# Varying a minibinder against EsxD

The target was the type VII secretion protein EsxD, from Mycobacteriaceae.

Target sequence: MAAIVVTPELMRNTASKLGQHIEHAQAIANQYLSDHENILGAGTWDGAGSKASYATAAQIHEDMQKVLIGGTRLTEGLNQAAALMESHESHSEHAFHSLFGGQSA

Starting binder: MSRKDKLKKDFLDLFEEFVSLIALFKEQEKKTPSPLLKEVNRELVKFLNRLFKAAKRGFKDVAPDDKKALKKFEKIEKEWKKYQ

Computed backbone of the complex, before any changes:
Amino acid sequence: MAAIVVTPELMRNTASKLGQHIEHAQAIANQYLSDHENILGAGTWDGAGSKASYATAAQIHEDMQKVLIGGTRLTEGLNQAAALMESHESHSEHAFHSLFGGQSA
Amino acid sequence: MSRKDKLKKDFLDLFEEFVSLIALFKEQEKKTPSPLLKEVNRELVKFLNRLFKAAKRGFKDVAPDDKKALKKFEKIEKEWKKYQ
């Protein structure tokens, strides 16, 4: 396979795949927390020695939320970089660094 | 399928998705001559590592004693570790 060339299509496809999986992860994170709320209302998670309390489950959910917000920013940045590449190939590096807050090599 | 069983399955499906994504990002990083695209893919890998770690904590909480689910997770995590 030859080297992968940077193209607007590659950037958009990457953003689309990332965005789809972010949405799926978000749904699972919400279901995880919701199940702990339901379990507290109807009982505890029996038979598991490491069963998290609601406070711990809320912290795990919050950690997932923080990561997913970063992923959404990455998706937005990829799409914006793709749009700039379509207009002017030479400016995509500037657009990327602006959008990702100076995360340079 | 119970709510707990569905949630375990959903987590496992998500981890398989993460393996597919990290494979894609690592391949893009390896194959591109662009220093910018290499950096983009490294940031995507860092994101996935953080998300995998957080999701793993949630999965382990849901399935602490489910041998079948844990064995399936171990298989997926073995594939995941190939990209670390």

All structures here were predicted, and every binding outcome was computed from them rather than measured.

## The two ends of the second helix

The first candidate carried D61->I, and its predicted affinity was far lower than that of the starting design. On the binder's second helix, D61 had hydrogen-bonded to target Y32 and H36 while resting against the Y32 ring. An isoleucine side chain cannot form such bonds, a likely reason for the loss, although the candidate could not be placed reliably on the target. The starting design remained the template, meaning the best design so far and the basis for the next candidate.

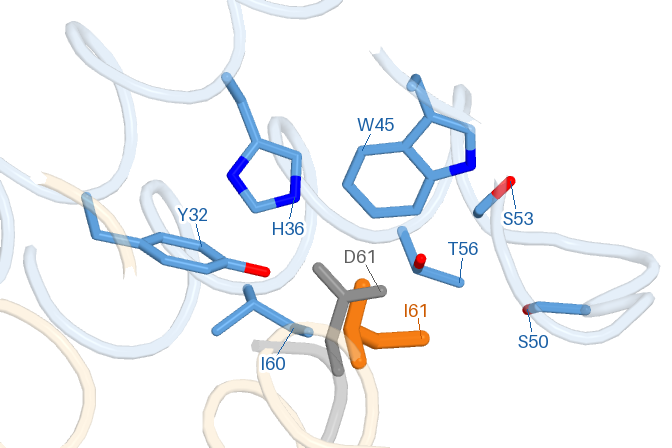
D61->I is shown near target Y32 and H36, with the old side chain gray, the new one orange and target residues blue. These views use one predicted model apiece and draw its polar contacts as dashes; some don't hold up in repeat predictions, and the text doesn't count them.

With K60->H and P64->S together, the modelled complex seemed more loosely bound. Neither K60, late in the second helix, nor P64, in the following loop, had made a lasting contact with the target, and the candidate's placement was uncertain. The contacts did not explain the loss, and both mutations were dropped.

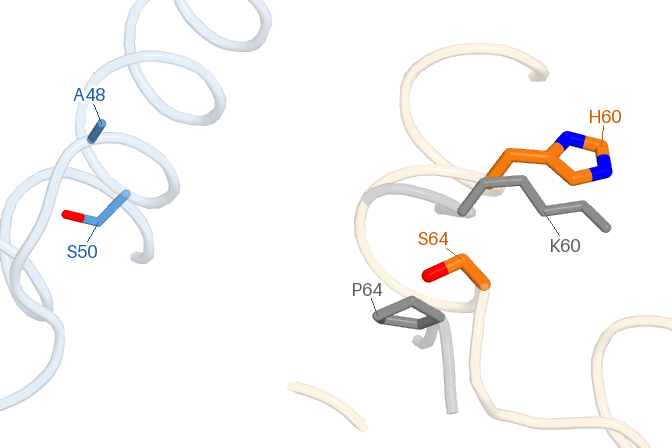
K60->H and P64->S are shown with target A48 and S50.

The L36->E candidate was predicted to be a weaker binder than the template and was set aside. L36, early in the second helix, had lain against target E93 and F96. No dependable structure emerged for the candidate, but a negative charge would plausibly be unwelcome beside another glutamate and a nonpolar ring.

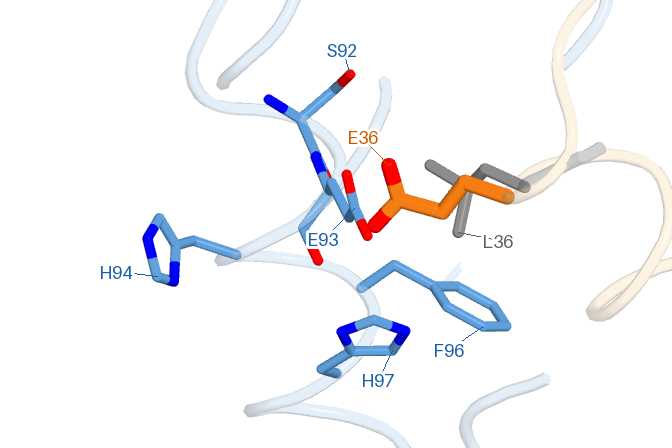
L36->E is laid onto the template's pose, near target E93, F96 and H97.

In the T32->L candidate, the binder's computed hold on the target was weaker. T32, in the loop between the first two helices, had hydrogen-bonded to the backbone of target I4. Leucine instead met target L74 and L78, with the binder in a different pose. The threonine hydroxyl may have helped locate the binder in a way that nonpolar contact could not replace, and T32 stayed.

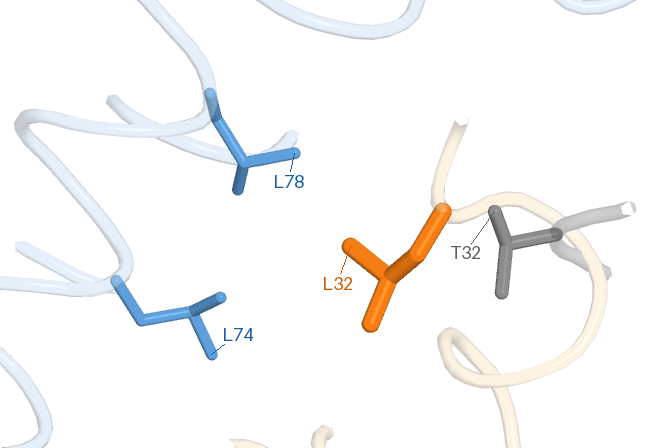
T32->L is shown with target L74 and L78, the old binder laid onto the new pose.

## The middle of the interface and its flanks

For L48->N, predicted affinity was far higher than the template's. Neither residue at this position, midway along the second helix, touched the target consistently in this comparison, so direct contacts did not explain the gain. Elsewhere, binder F18 gained contact with target L18 and H21, and binder L21 with target L18. Binder L14 lost target H24, and binder F47 lost target I22 and L74. The mutation may have let the helices settle differently against the target. This candidate became the template.

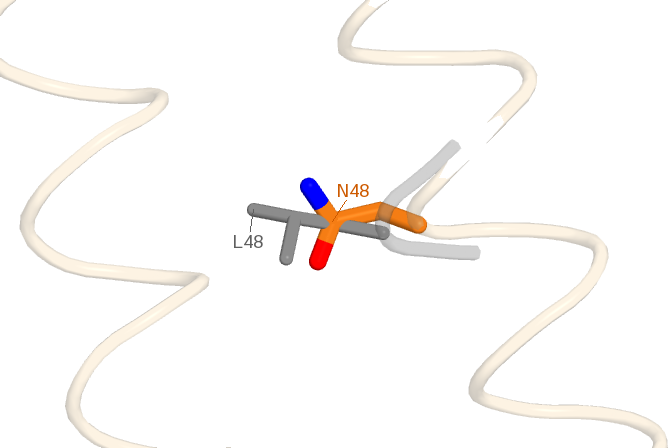
L48->N is shown with no target residue near enough to be drawn.

With K31->N and D61->E, the predicted complex seemed more tightly bound. K31, at the end of the first helix, had no stable target contact in the current template, whereas N31 rested against target I4. E61 kept the aspartate's contacts with target Y32 and H36 and added a hydrogen bond to target S53, perhaps because glutamate reaches one carbon farther. Among other changes, binder Q28 gained a hydrogen bond to target T14. Either mutation could have supplied the benefit, and both entered the template.

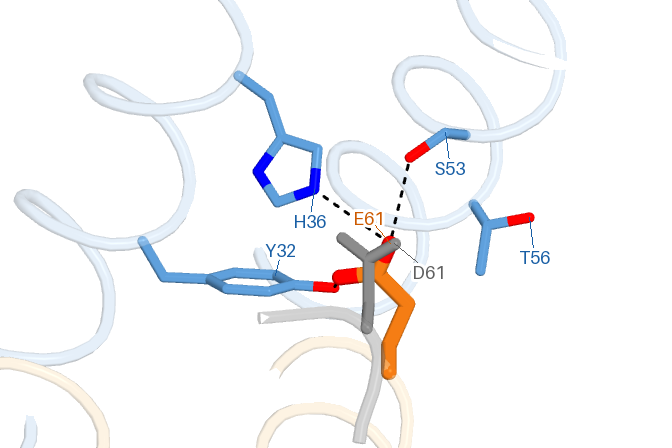
D61->E is shown among target Y32, H36, S53 and T56.

As a variant of this template, G58->A was predicted to be a weaker binder. G58, in the second helix, had only grazed target Y32 and I60, while alanine's methyl group pressed against Y32. That added contact brought no advantage and offered no clear reason for the loss. Glycine was retained.

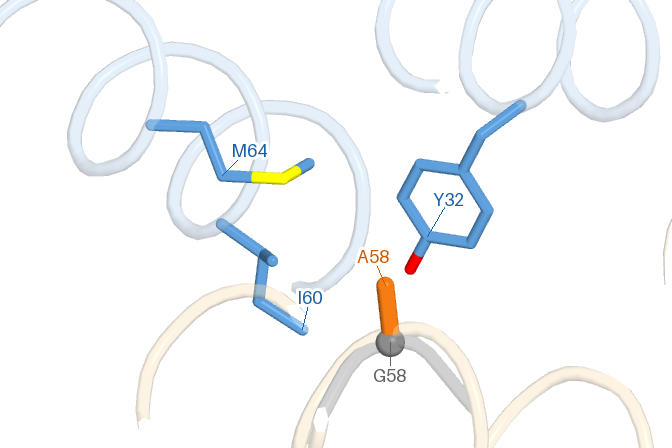
G58->A is shown beside target Y32, I60 and M64.

In the L36->V candidate, the binder's expected hold was about the same. L36 had lain against target F96 and H97 in this template, and the shorter valine made no persistent contact. Together with the glutamate result, this suggested that losing the leucine's packing mattered less than introducing a negative charge. The template was unchanged.

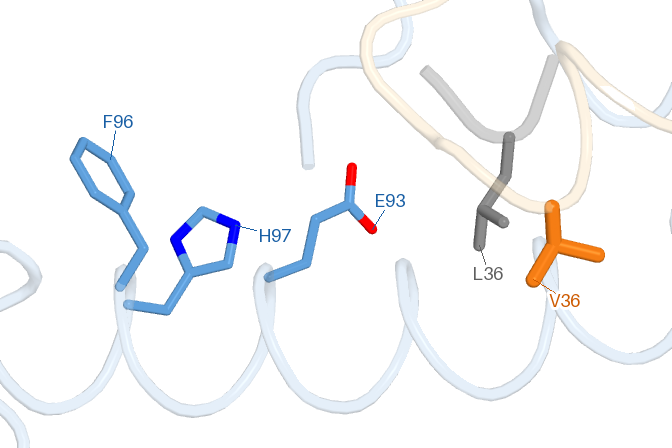
L36->V is shown with target E93, F96 and H97.

Predicted affinity after F47->I was far lower. From the middle of the second helix, F47 had spanned a nonpolar patch formed by target L18, I22, V67, G71 and L74. Isoleucine is also hydrophobic, but it is shorter and branches near the backbone, so it probably could not cover the same surface. The candidate had no reliable pose against which to check this idea, and F47 stayed.

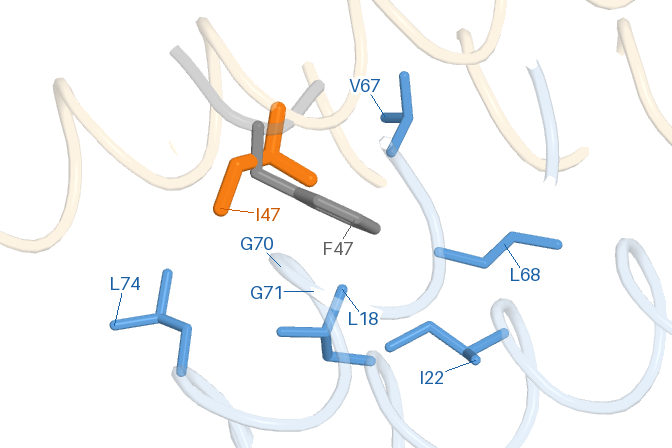
F47->I is shown amid target L18, I22, V67, L68, G71 and L74.

With F18->I, the modelled complex seemed more tightly bound. On the first helix, F18 had leaned on target H21, which isoleucine only brushed. Meanwhile, binder E17, L24 and Q28 gained packing against target H21, K17 and I4, respectively, and binder L14, E17 and F25 lost it against target H21, H24 and T14. Removing the bulky ring may have allowed the helix to sit more comfortably. I18 was carried forward in the template.

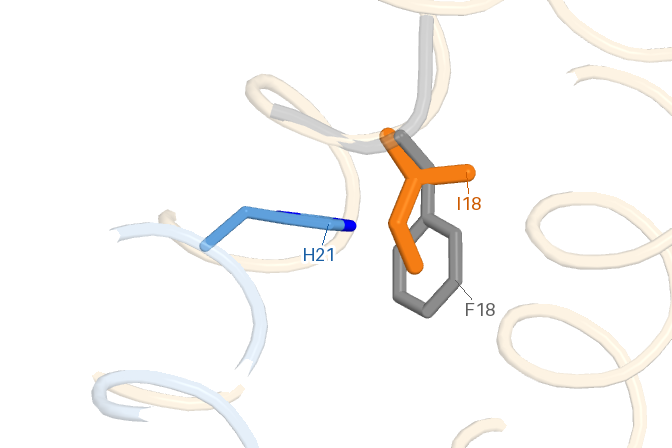
F18->I is shown next to target H21.

## Along the second helix and beside its loops

Tried on the new template, G58->A was predicted to be about as effective a binder. Alanine again met target Y32, while binder E61 lost its packing on that ring, so one contact may simply have replaced another. Alanine had helped in neither background, and G58 remained.

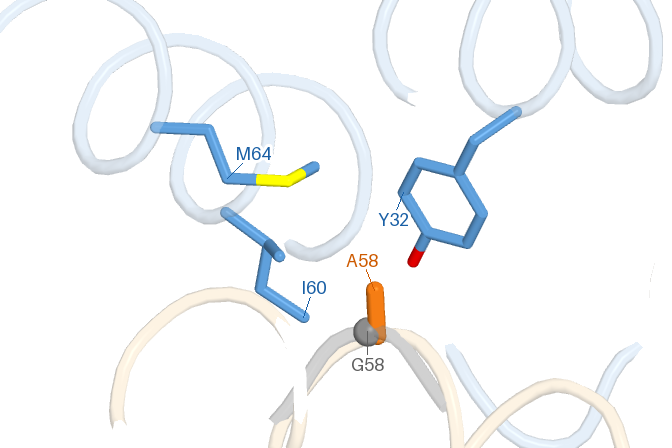
G58->A is shown with target Y32, I60 and M64.

In the candidate combining R57->K and A63->S, the binder's predicted hold was far weaker. R57, on the second helix, had formed a salt bridge with target D63 and lain against target I60. Lysine preserved only the salt bridge, and binder position 63, in the loop, had no regular target contact before or after. The pose shifted, with binder L7 leaving target Q31 and Y32 and binder F11 leaving target I28. Charge alone may not have replaced arginine, but an effect of serine on the loop could not be excluded. Neither mutation was kept.

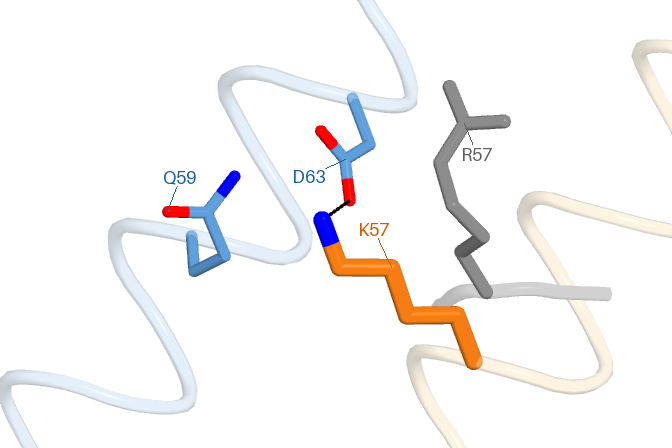
R57->K is shown with target Q59 and D63, the old binder laid onto the new pose.

For F47->Y paired with E61->R, computed affinity was lower than the template's. Tyrosine kept most of the phenylalanine's neighbours, exchanging target I22 for H21. Arginine kept a hydrogen bond to target Y32 and reached target L40, S53 and T56, but gave up the H36 bond and the packing on Y32. A hydroxyl in a nonpolar patch or the reversed charge could each have been costly. The pair was discarded with its effects unseparated.

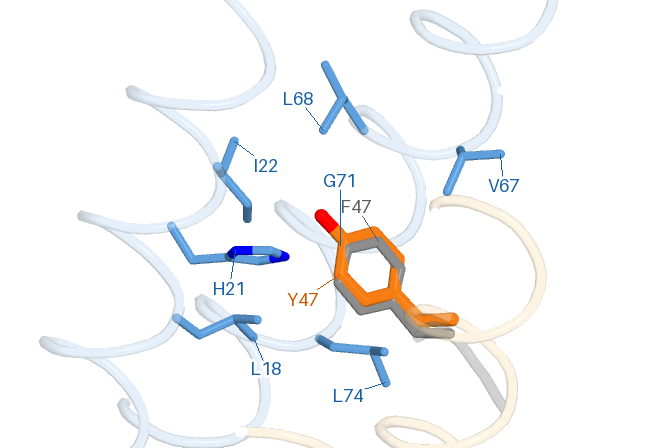
F47->Y is shown among target L18, H21, I22, V67, L68 and L74.

With N31->I and E61->Y, the predicted complex seemed far more loosely bound. In the template, N31 had rested on target I4 and shared a backbone-to-backbone hydrogen bond with it, whereas I31 had no lasting contact. Y61 merely skimmed target S53, without the glutamate's bonds to target Y32 and H36, and the binder shifted. Loosening two separate attachment points probably contributed, though their shares were unknown. The template kept N31 and E61.

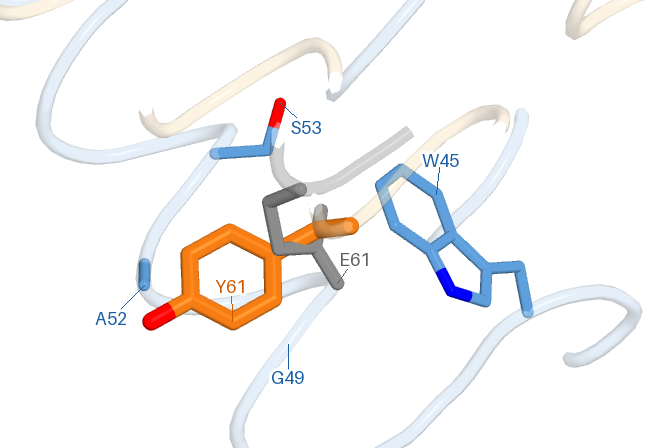
E61->Y is shown near target W45, G49, A52 and S53, the old binder laid onto the new pose.

The D65->N candidate was expected to bind about as well as the template. Neither side chain at this loop position engaged the target steadily, which was consistent with the charge mattering little there. D65 was left in place.

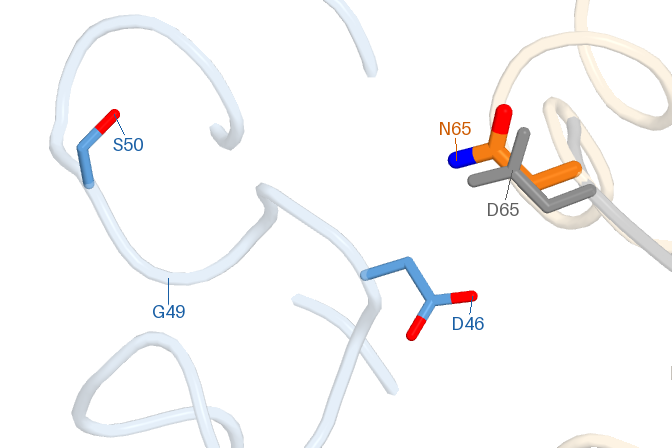
D65->N is shown with target D46, G49 and S50.

In the F47->Q candidate, the binder's modelled hold was weaker. Where the ring had covered target L18, I22, V67, L68, G71 and L74, glutamine made only glancing contact with V67 and L74. The pose shifted, and binder L21 and L24 lost target K17. A flexible polar side chain appeared to suit this patch poorly, and the isoleucine result suggested that shape mattered as well as hydrophobicity. F47 was retained.

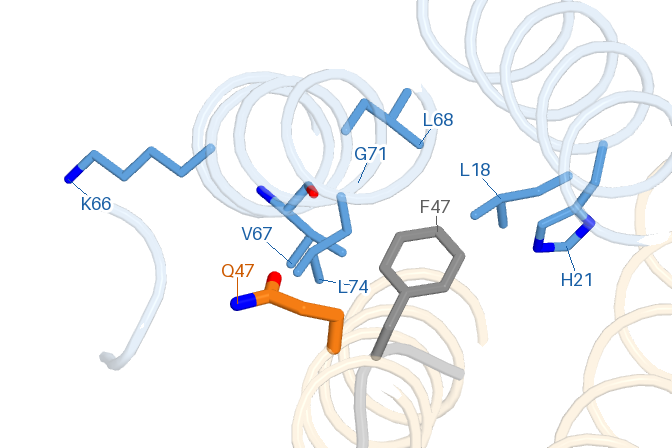
F47->Q is shown with target L18, H21, V67, L68, G71 and L74.

## Facing the target helix from H21 to D35

Predicted affinity for L7->Y was lower than the template's. Early in the first helix, L7 had sat against target Q31 and Y32. Tyrosine kept both contacts and added packing and a hydrogen bond with target D35. However, binder E61 lost its bond and packing with target Y32, and binder L37 lost target I4. The local gain may have been outweighed by these disturbances, and the mutation was not adopted.

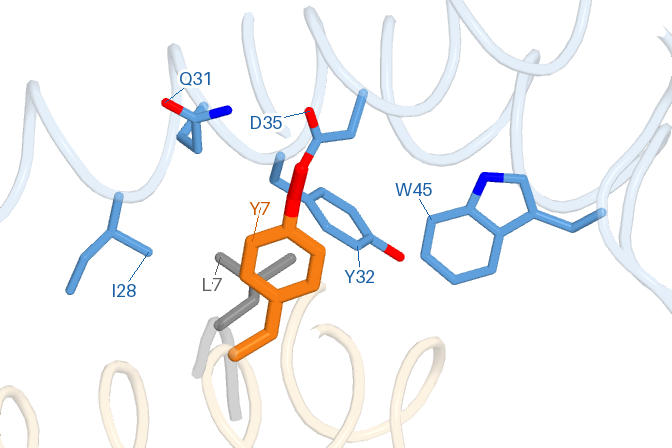
L7->Y is shown near target I28, Q31, Y32, D35 and W45.

With I18->Y and L51->Y, the computed complex seemed far more loosely bound. Y18 put a ring back against target H21. On the second helix, L51 had touched target H21, A25, V67 and L68, while Y51 traded H21 for M64 and hydrogen-bonded to the A25 backbone. Binder N48 lost a hydrogen bond that it made to target H21 in this template, and binder L21 and L24 lost target K17. The larger rings may have crowded the area around H21, although neither could be blamed alone. Both were dropped.

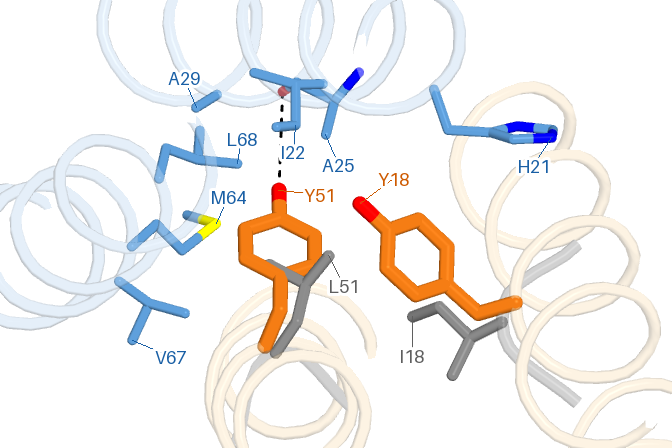
I18->Y and L51->Y are shown with target H21, A25, M64, V67 and L68.

## The whole interface

The best design overall carried K31->N, D61->E, L48->N and F18->I, and was predicted to bind far more strongly than the start.

Final binder: MSRKDKLKKDFLDLFEEIVSLIALFKEQEKNTPSPLLKEVNRELVKFNNRLFKAAKRGFKEVAPDDKKALKKFEKIEKEWKKYQ

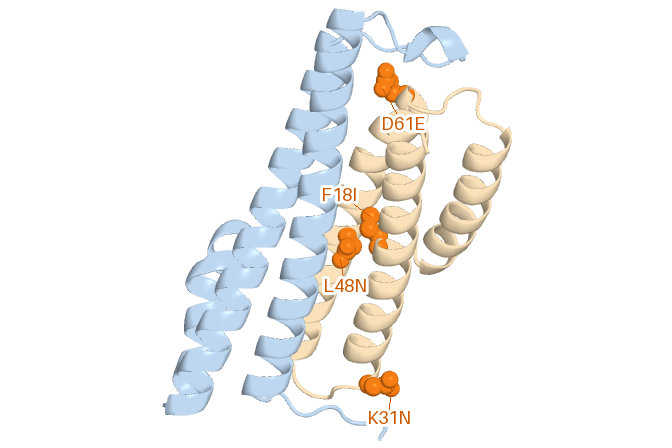
The final complex is shown with the target pale blue, the binder pale orange and the side chains that differ from the start as orange spheres.

The predictions favored a binder with a nonpolar centre, in which F47 spanned the patch around target L18, V67 and L74, with L51 alongside. Near target H21, they preferred isoleucine to phenylalanine at binder position 18, and asparagine to leucine at position 48, where it hydrogen-bonded to that histidine in the final model.

On one flank, the favored designs had an acidic residue at binder position 61 bonding to target Y32 and H36, L7 against target Q31 and Y32, and R57 pairing with target D63. On the other, binder N31 and T32 held the backbone of target I4. Valine at binder position 36 and asparagine at 65 were tolerated, while alanine at 58 was neutral at best.

The predictions argued against isoleucine or glutamine at binder position 47, isoleucine at 61, leucine at 32, glutamate at 36 and tyrosine at 7. They also disfavored tyrosines at 18 and 51, though only as a pair. Added bulk or an extra hydrogen bond was no assurance of better predicted binding when established contacts were lost in exchange.